Side chains at the interface of a minibinder and CheC

A proline in a loop of the target, next to an aspartate, offered a rigid nonpolar ring with a negative charge beside it. It marked one edge of the binding site on the CheY-P-specific phosphatase CheC from Lentibacillus cibarius, and the binder was a 64-residue miniprotein. All structures and outcomes here were computed rather than measured, with the effect of each edit read from how a prediction model scored the interface.

Target sequence, possibly a single domain: MKRNNDLSEAQIDVLREVMNVGAGNAATSMSRLIDKKVEMQIPSVNMLPFEQVMDLFGGPDAPVAGMMVTVSGEVGGQVFFILNLDDAQTFLRKMTDQPFLRLQTGRMDELTQSALEEAGNMIICAYVAALSDFTGLSIRPSIPSVTIDMAGAMLSHGLIEVSPHTDFAIIMDTEISTSDVTNGMNGHFLFLPNPGSFNEFIKSVGMTCNG

Starting binder: MSKESAVRFFKELEEAFEPRKEEGVSERVIKFLEKIAEYFRENGIDSEELEKFEKLLEELKKAR

Backbone model:
Amino acid sequence: MKRNNDLSEAQIDVLREVMNVGAGNAATSMSRLIDKKVEMQIPSVNMLPFEQVMDLFGGPDAPVAGMMVTVSGEVGGQVFFILNLDDAQTFLRKMTDQPFLRLQTGRMDELTQSALEEAGNMIICAYVAALSDFTGLSIRPSIPSVTIDMAGAMLSHGLIEVSPHTDFAIIMDTEISTSDVTNGMNGHFLFLPNPGSFNEFIKSVGMTCNG
Amino acid sequence: MSKESAVRFFKELEEAFEPRKEEGVSERVIKFLEKIAEYFRENGIDSEELEKFEKLLEELKKAR
């Protein structure tokens, strides 16, 4: 009970392996989308209290682009894929072939929204499919909601979709690179499970064999 | 951050959490919101909007 929201080292290792498959699939799909080689490095997997998540971005006023999906089925919750604004701008310039594209918080034109929706759908679906395939559980993603905003505002909107008892985020950070830009981008995949789903998810991810 | 950006930021937070005043939110969500308020005070962003947000935060705490 007191540690129901903690992941063991073994569970973190399993998640890392599963997310490696998801990241590879996402990179393949994005390579086809932008007609350039995309690599997604396997990242650290951490379980963080909600109040620490904004530190990953540099604080609650840090500008970010986010793609949020509700997952349902045997595992429920909220899933985010988040890039800082500069990284998102670099990525969208490539995806839309608009080298002078500029992003601003609070503003999103139709092309930018469509591009983020398409990228978010590909990336999040790859991760969800990897989780679903590994666990054998049905996990169905919604249509993504996309935004360009400050990190605190984006996360706040996601938090209203989860149970008041959801205390932790599972965070999988990844570096994304493309063949024609040498600077890596840091993508942050966040999973906020519904309270009832957390125990079932953890069990399926292979917490102890006797579990 | 500009005054306009701060106003928009806190209006978005109020939109997200005002409907939750009666049922409340978890202690971790409270800590998340407290960290936001603390961050803006430490960075010298002191405004009517931050004060309104802090009042909402106290209401959310009482419902818990």

The proline and aspartate were target P60 and D61. The middle of the site was helical, including F50, M54, L155, L159 and I160, and a loop from P164 to D167 formed another edge. The binder laid two helices and their connecting loop across this surface. Each step edited the best binder so far, called the reference, and was compared with it.

The first step was F17L, in the binder's first helix, where the phenylalanine lay against target S156, L159 and I160. The variant was predicted to bind more weakly. Leucine reached only I160, and other contacts faded, including a backbone hydrogen bond between binder S26 and target P164. The smaller side chain probably could not span the patch that the ring had covered.

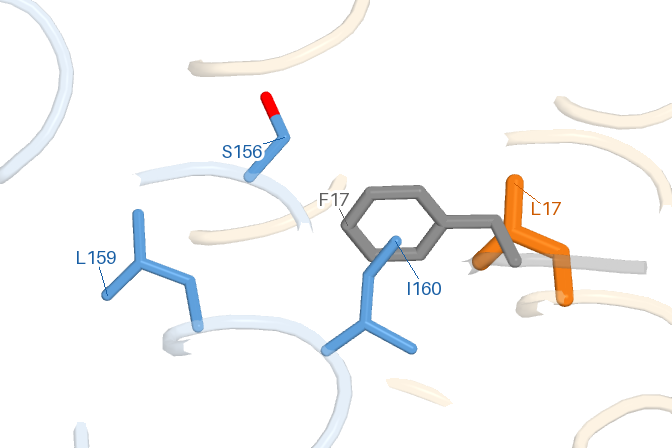
F17L near target S156, L159 and I160, with the old side chain gray, the new one orange and target residues blue. The close-ups each come from a single predicted structure, whose polar contacts are dashed; a bond that most other predictions lack is treated as absent in the text.

Next came R28I, in the second helix. The arginine touched target P49 and D167 and formed a salt bridge with E51. The edit was predicted to be harmless, though no improvement, so it was not kept. Isoleucine rested on target F50, H165, T166 and D167. Either the salt bridge was worth little, as exposed ones often are, or the new packing made up for it.

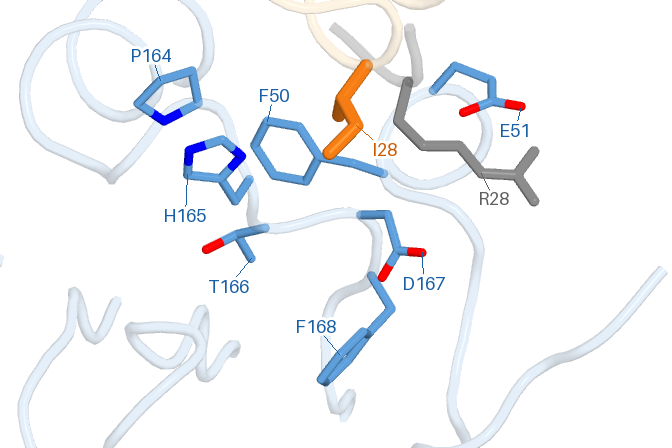
R28I beside target F50, E51 and the stretch from P164 to F168.

Step 3, F32R, replaced a ring in the second helix that sat among target F50, E51, M54, L155 and L159. The predicted effect was strongly negative. The model could no longer place the binder with confidence, so no new contacts could be read. A likely cause was the cost of putting a charge in a largely hydrophobic patch while removing the ring that filled it.

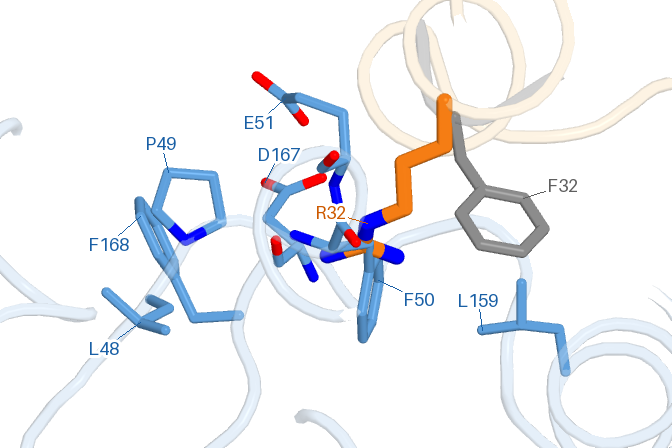
F32R, laid onto the reference pose, near target F50, E51, L159 and D167.

Step 4 returned to the ring over target S156, L159 and I160 with F17I. This variant was inferior by the score, and its position on the target was uncertain. Isoleucine and leucine were both hydrophobic and both fell short, which suggested that the size or flat shape of phenylalanine mattered here.

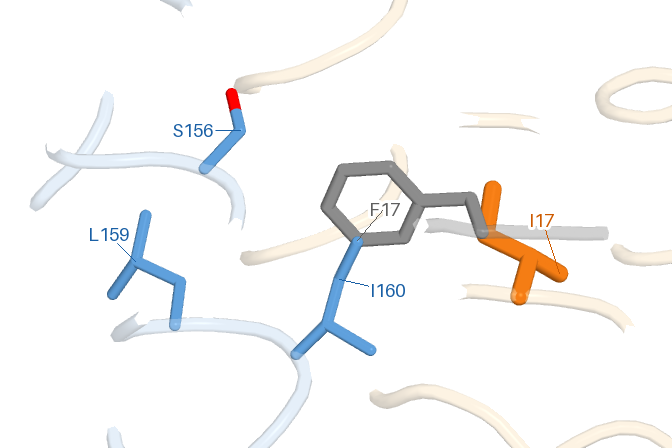
F17I with target S156, L159 and I160.

Step 5 combined F17M/V29L/L33V/F40L. Besides binder F17, it altered F40, which leaned on target P60 and D61, and V29 and L33, which had no consistent target partner. The variant was predicted to bind much more weakly, and no reliable arrangement emerged. Losing interface rings may have hurt, as may repacking the second helix, but no single edit could be blamed.

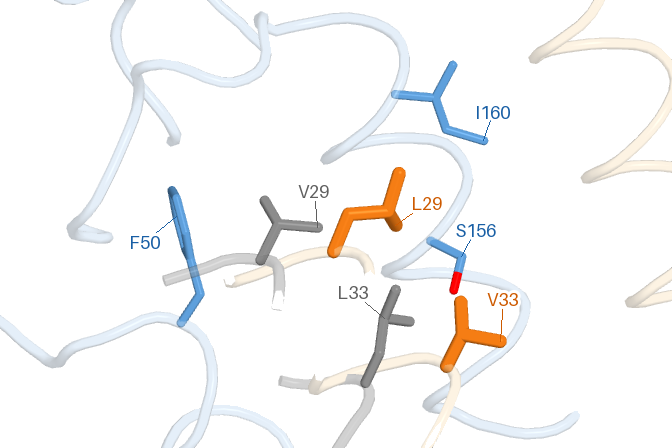
V29L and L33V, shown with target F50, S156 and I160.

In step 6, E12A removed a first-helix glutamate that touched target A153 and sat near the like charge of D149. The predicted effect was neutral, and the reference stood. Alanine made no lasting contact. Any repulsion was perhaps mild, or its relief was offset by the lost packing.

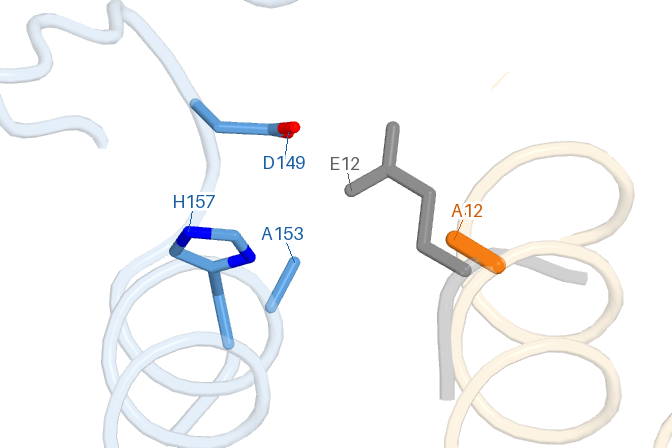
E12A near target D149, A153 and H157.

Step 7 was M1D/R20K/V29L/Y39L. Binder M1 touched target D61 and M150, R20 packed against I160 and hydrogen bonded to its backbone, and V29 had no regular partner. Binder Y39 covered target P60 and hydrogen bonded to D61. The set was predicted to be very harmful and left the binder without a dependable pose. It put a negative charge where methionine had met D61 and removed a hydrogen bond donor to that same aspartate. Both were plausible causes, though the edits could not be separated.

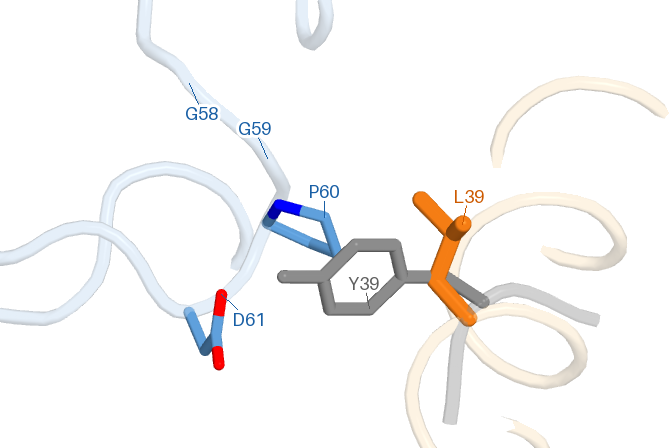
Y39L beside target G58, G59, P60 and D61.

Step 8, V25L, lengthened a residue in the binder's connecting loop that only grazed target P164. The variant was level with the reference by the score and was set aside. Leucine made fuller contact with P164, but this extra packing at the rim apparently added little.

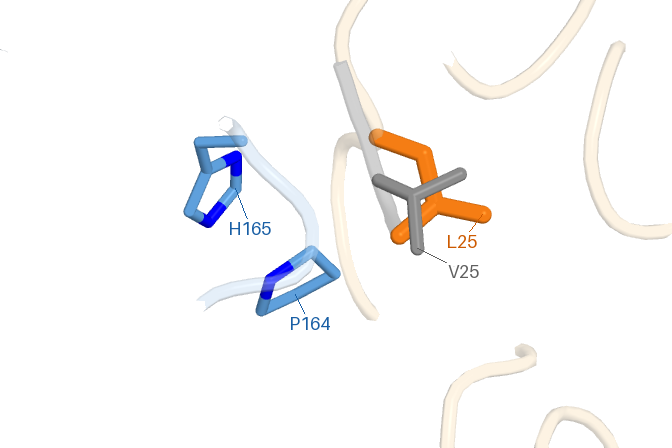
V25L next to target P164 and H165.

Step 9 tried R28S on the arginine that touched target P49 and D167 and paired with E51. The variant was predicted to bind more tightly and became the reference. Serine hydrogen bonded to target E51 and to the backbone of D167. Binder V29 gained contact with target S163, while binder S26 lost its backbone-to-backbone bond with P164. Since isoleucine had merely matched arginine, the gain probably came from a small polar group fitting close to the target loop.

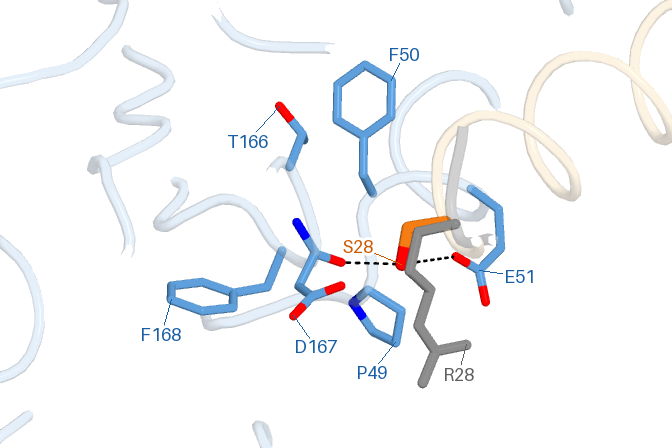
R28S among target P49, F50, E51, T166, D167 and F168.

Step 10, Y39F, took the hydroxyl off a second-helix tyrosine that now lay on target G59, P60 and D61 and hydrogen bonded to D61. The predicted effect was negative and large. The ring still met P60 and D61, but the hydrogen bond and the G59 contact disappeared, and binder F40 also lost touch with D61. So large a response to one hydroxyl suggested that the aspartate needed a donor.

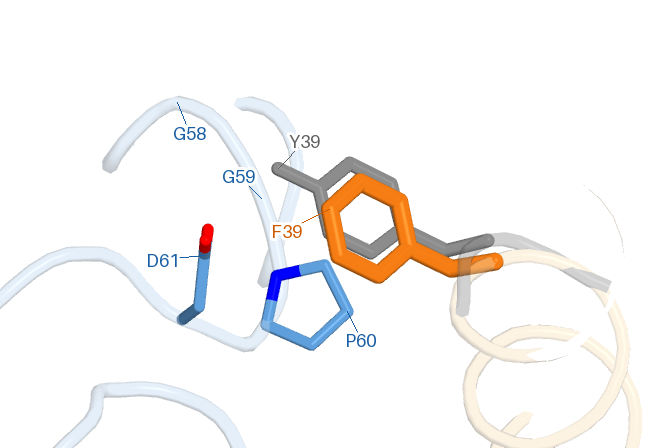
Y39F over the target loop from G58 to D61.

Step 11 was A16K, at a first-helix alanine resting on target S156. Predicted binding was essentially unchanged, and the edit was dropped. Lysine reached target S156, H157 and I160 and hydrogen bonded to H157. However, binder L13, F17 and F40 each lost some packing, so the gains and losses may have cancelled.

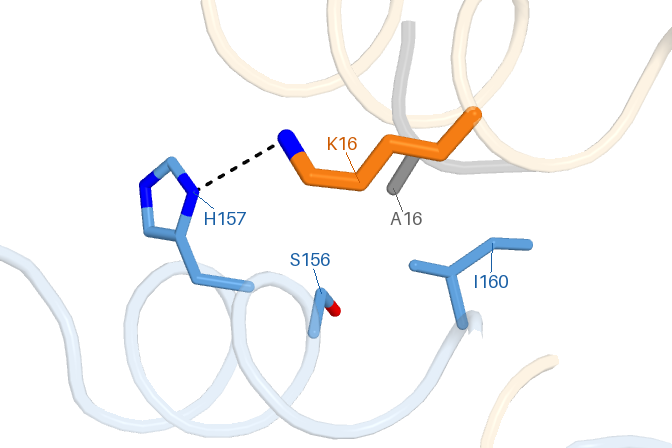
A16K with target S156, H157 and I160.

Step 12, Y39H, again changed the tyrosine that covered target G59 and P60 and bonded to D61. The edit was predicted to be helpful and was carried forward. Histidine gave up G59 but kept the packing on P60 and D61 and the hydrogen bond to D61. Tyrosine and histidine could both donate to a carboxylate, whereas phenylalanine could not, which supported a role for that bond. The contacts did not explain why histidine outdid tyrosine.

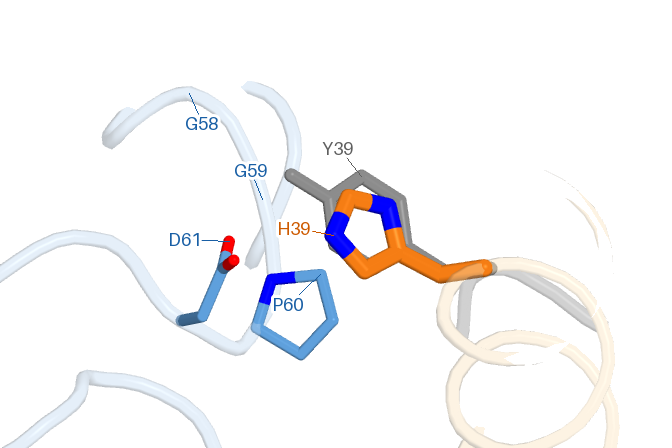
Y39H beside target G58, G59, P60 and D61.

In step 13, F9L replaced a first-helix ring lying on target M150, G152 and A153. The edit was predicted to be harmless but brought no gain, and phenylalanine stayed. Leucine held M150 and A153, while contacts elsewhere shifted in both directions. Unlike binder position 17, this one seemed content with a smaller hydrophobic group.

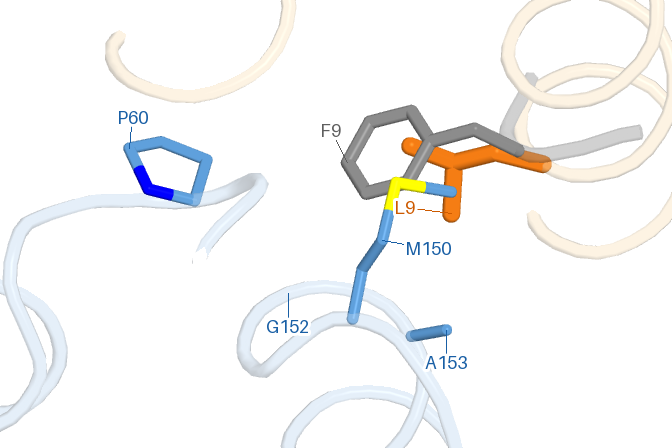
F9L near target P60, M150, G152 and A153.

Step 14 made A16G/R20F/E27L/K35F. Binder A16 touched target S156, R20 touched P164 and bonded to the backbone of I160, and E27 had no settled partner. Binder K35 bonded to the backbone of target E51 and formed a salt bridge with D55. The variant was superior by the score and became the reference. The new F35 spread over target E51, M54 and P60, F20 lay on P164, G16 just brushed I160, and L27 stayed out of steady contact. Binder E23 also gained a hydrogen bond to target H165, while L13 lost its packing. Aromatic cover of nonpolar surface may have outweighed the lost polar bonds, but credit belonged only to the set.

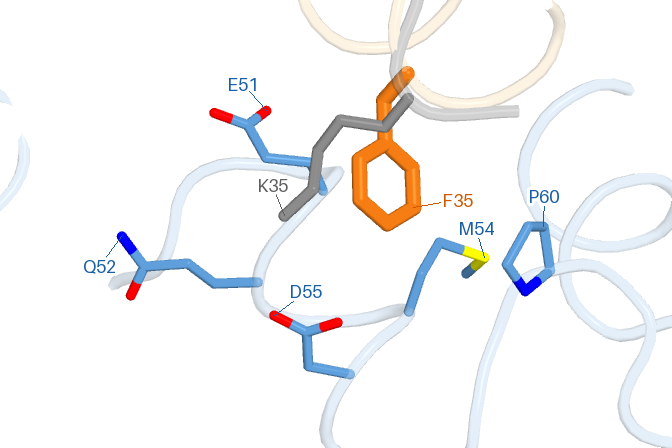
K35F with target E51, Q52, M54, D55 and P60.

Step 15, I36M, changed a second-helix residue that only skimmed target P60, G152 and S156. The variant was predicted to bind more weakly and was discarded. Methionine packed more fully on P60 and G152, so the contacts alone did not account for the loss. Its flexibility, or crowding of nearby binder side chains, may have been the cost.

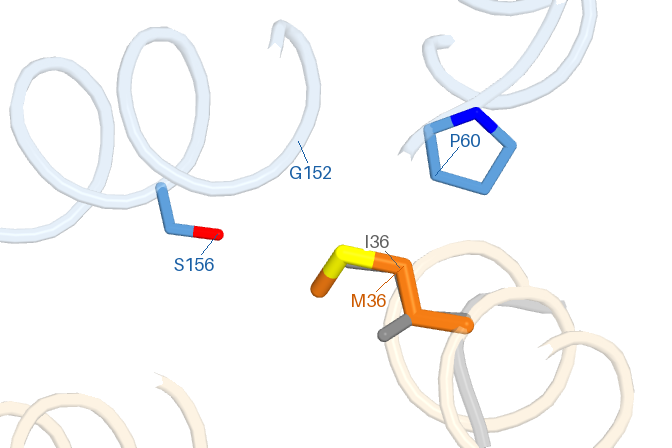
I36M near target P60, G152 and S156.

Step 16 was E14F, at a first-helix position with no stable target contact. The predicted effect was negligible, and the edit was not retained. Phenylalanine found no partner either, probably because the position lay outside the interface.

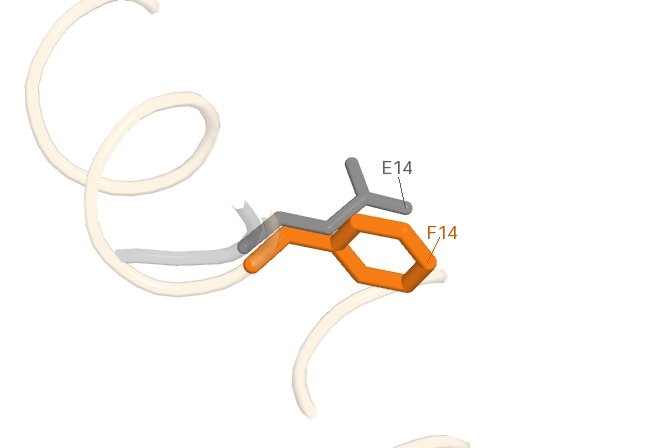
E14F, with no target residue close enough to be drawn.

The best design overall was the one from step 14, carrying A16G/R20F/E27L/R28S/K35F/Y39H. It was predicted to bind much more tightly than the starting binder, with a confidently modelled interface.

Final binder: MSKESAVRFFKELEEGFEPFKEEGVSLSVIKFLEFIAEHFRENGIDSEELEKFEKLLEELKKAR

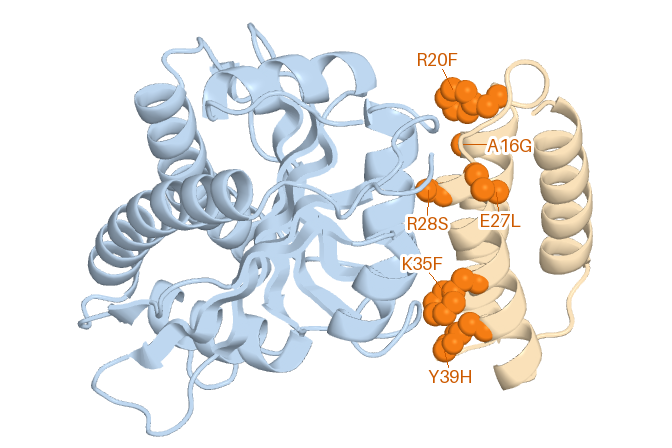
The final complex, with the target pale blue, the binder pale orange and the side chains that differed from the start as orange spheres.

The predictions favored an aromatic center. Binder F32 covered target F50, M54, L155 and L159, and F17, which ended on I160 and P164, did better than leucine or isoleucine. Binder position 9 accepted either phenylalanine or leucine over target M150 and A153. Rings at binder positions 20 and 35, on target P164 and on M54 and P60, were favored only as part of a group of edits.

At the edges, the predictions favored well-placed hydrogen bonds: a ring able to donate to target D61 at binder position 39, with histidine the best tried, and a small polar serine at position 28 beside target D167. They argued against arginine at binder position 32, smaller aliphatic groups at 17, a ring without a donor at 39 and methionine at 36. Added contacts alone, as at binder positions 16 and 25, brought no predicted gain.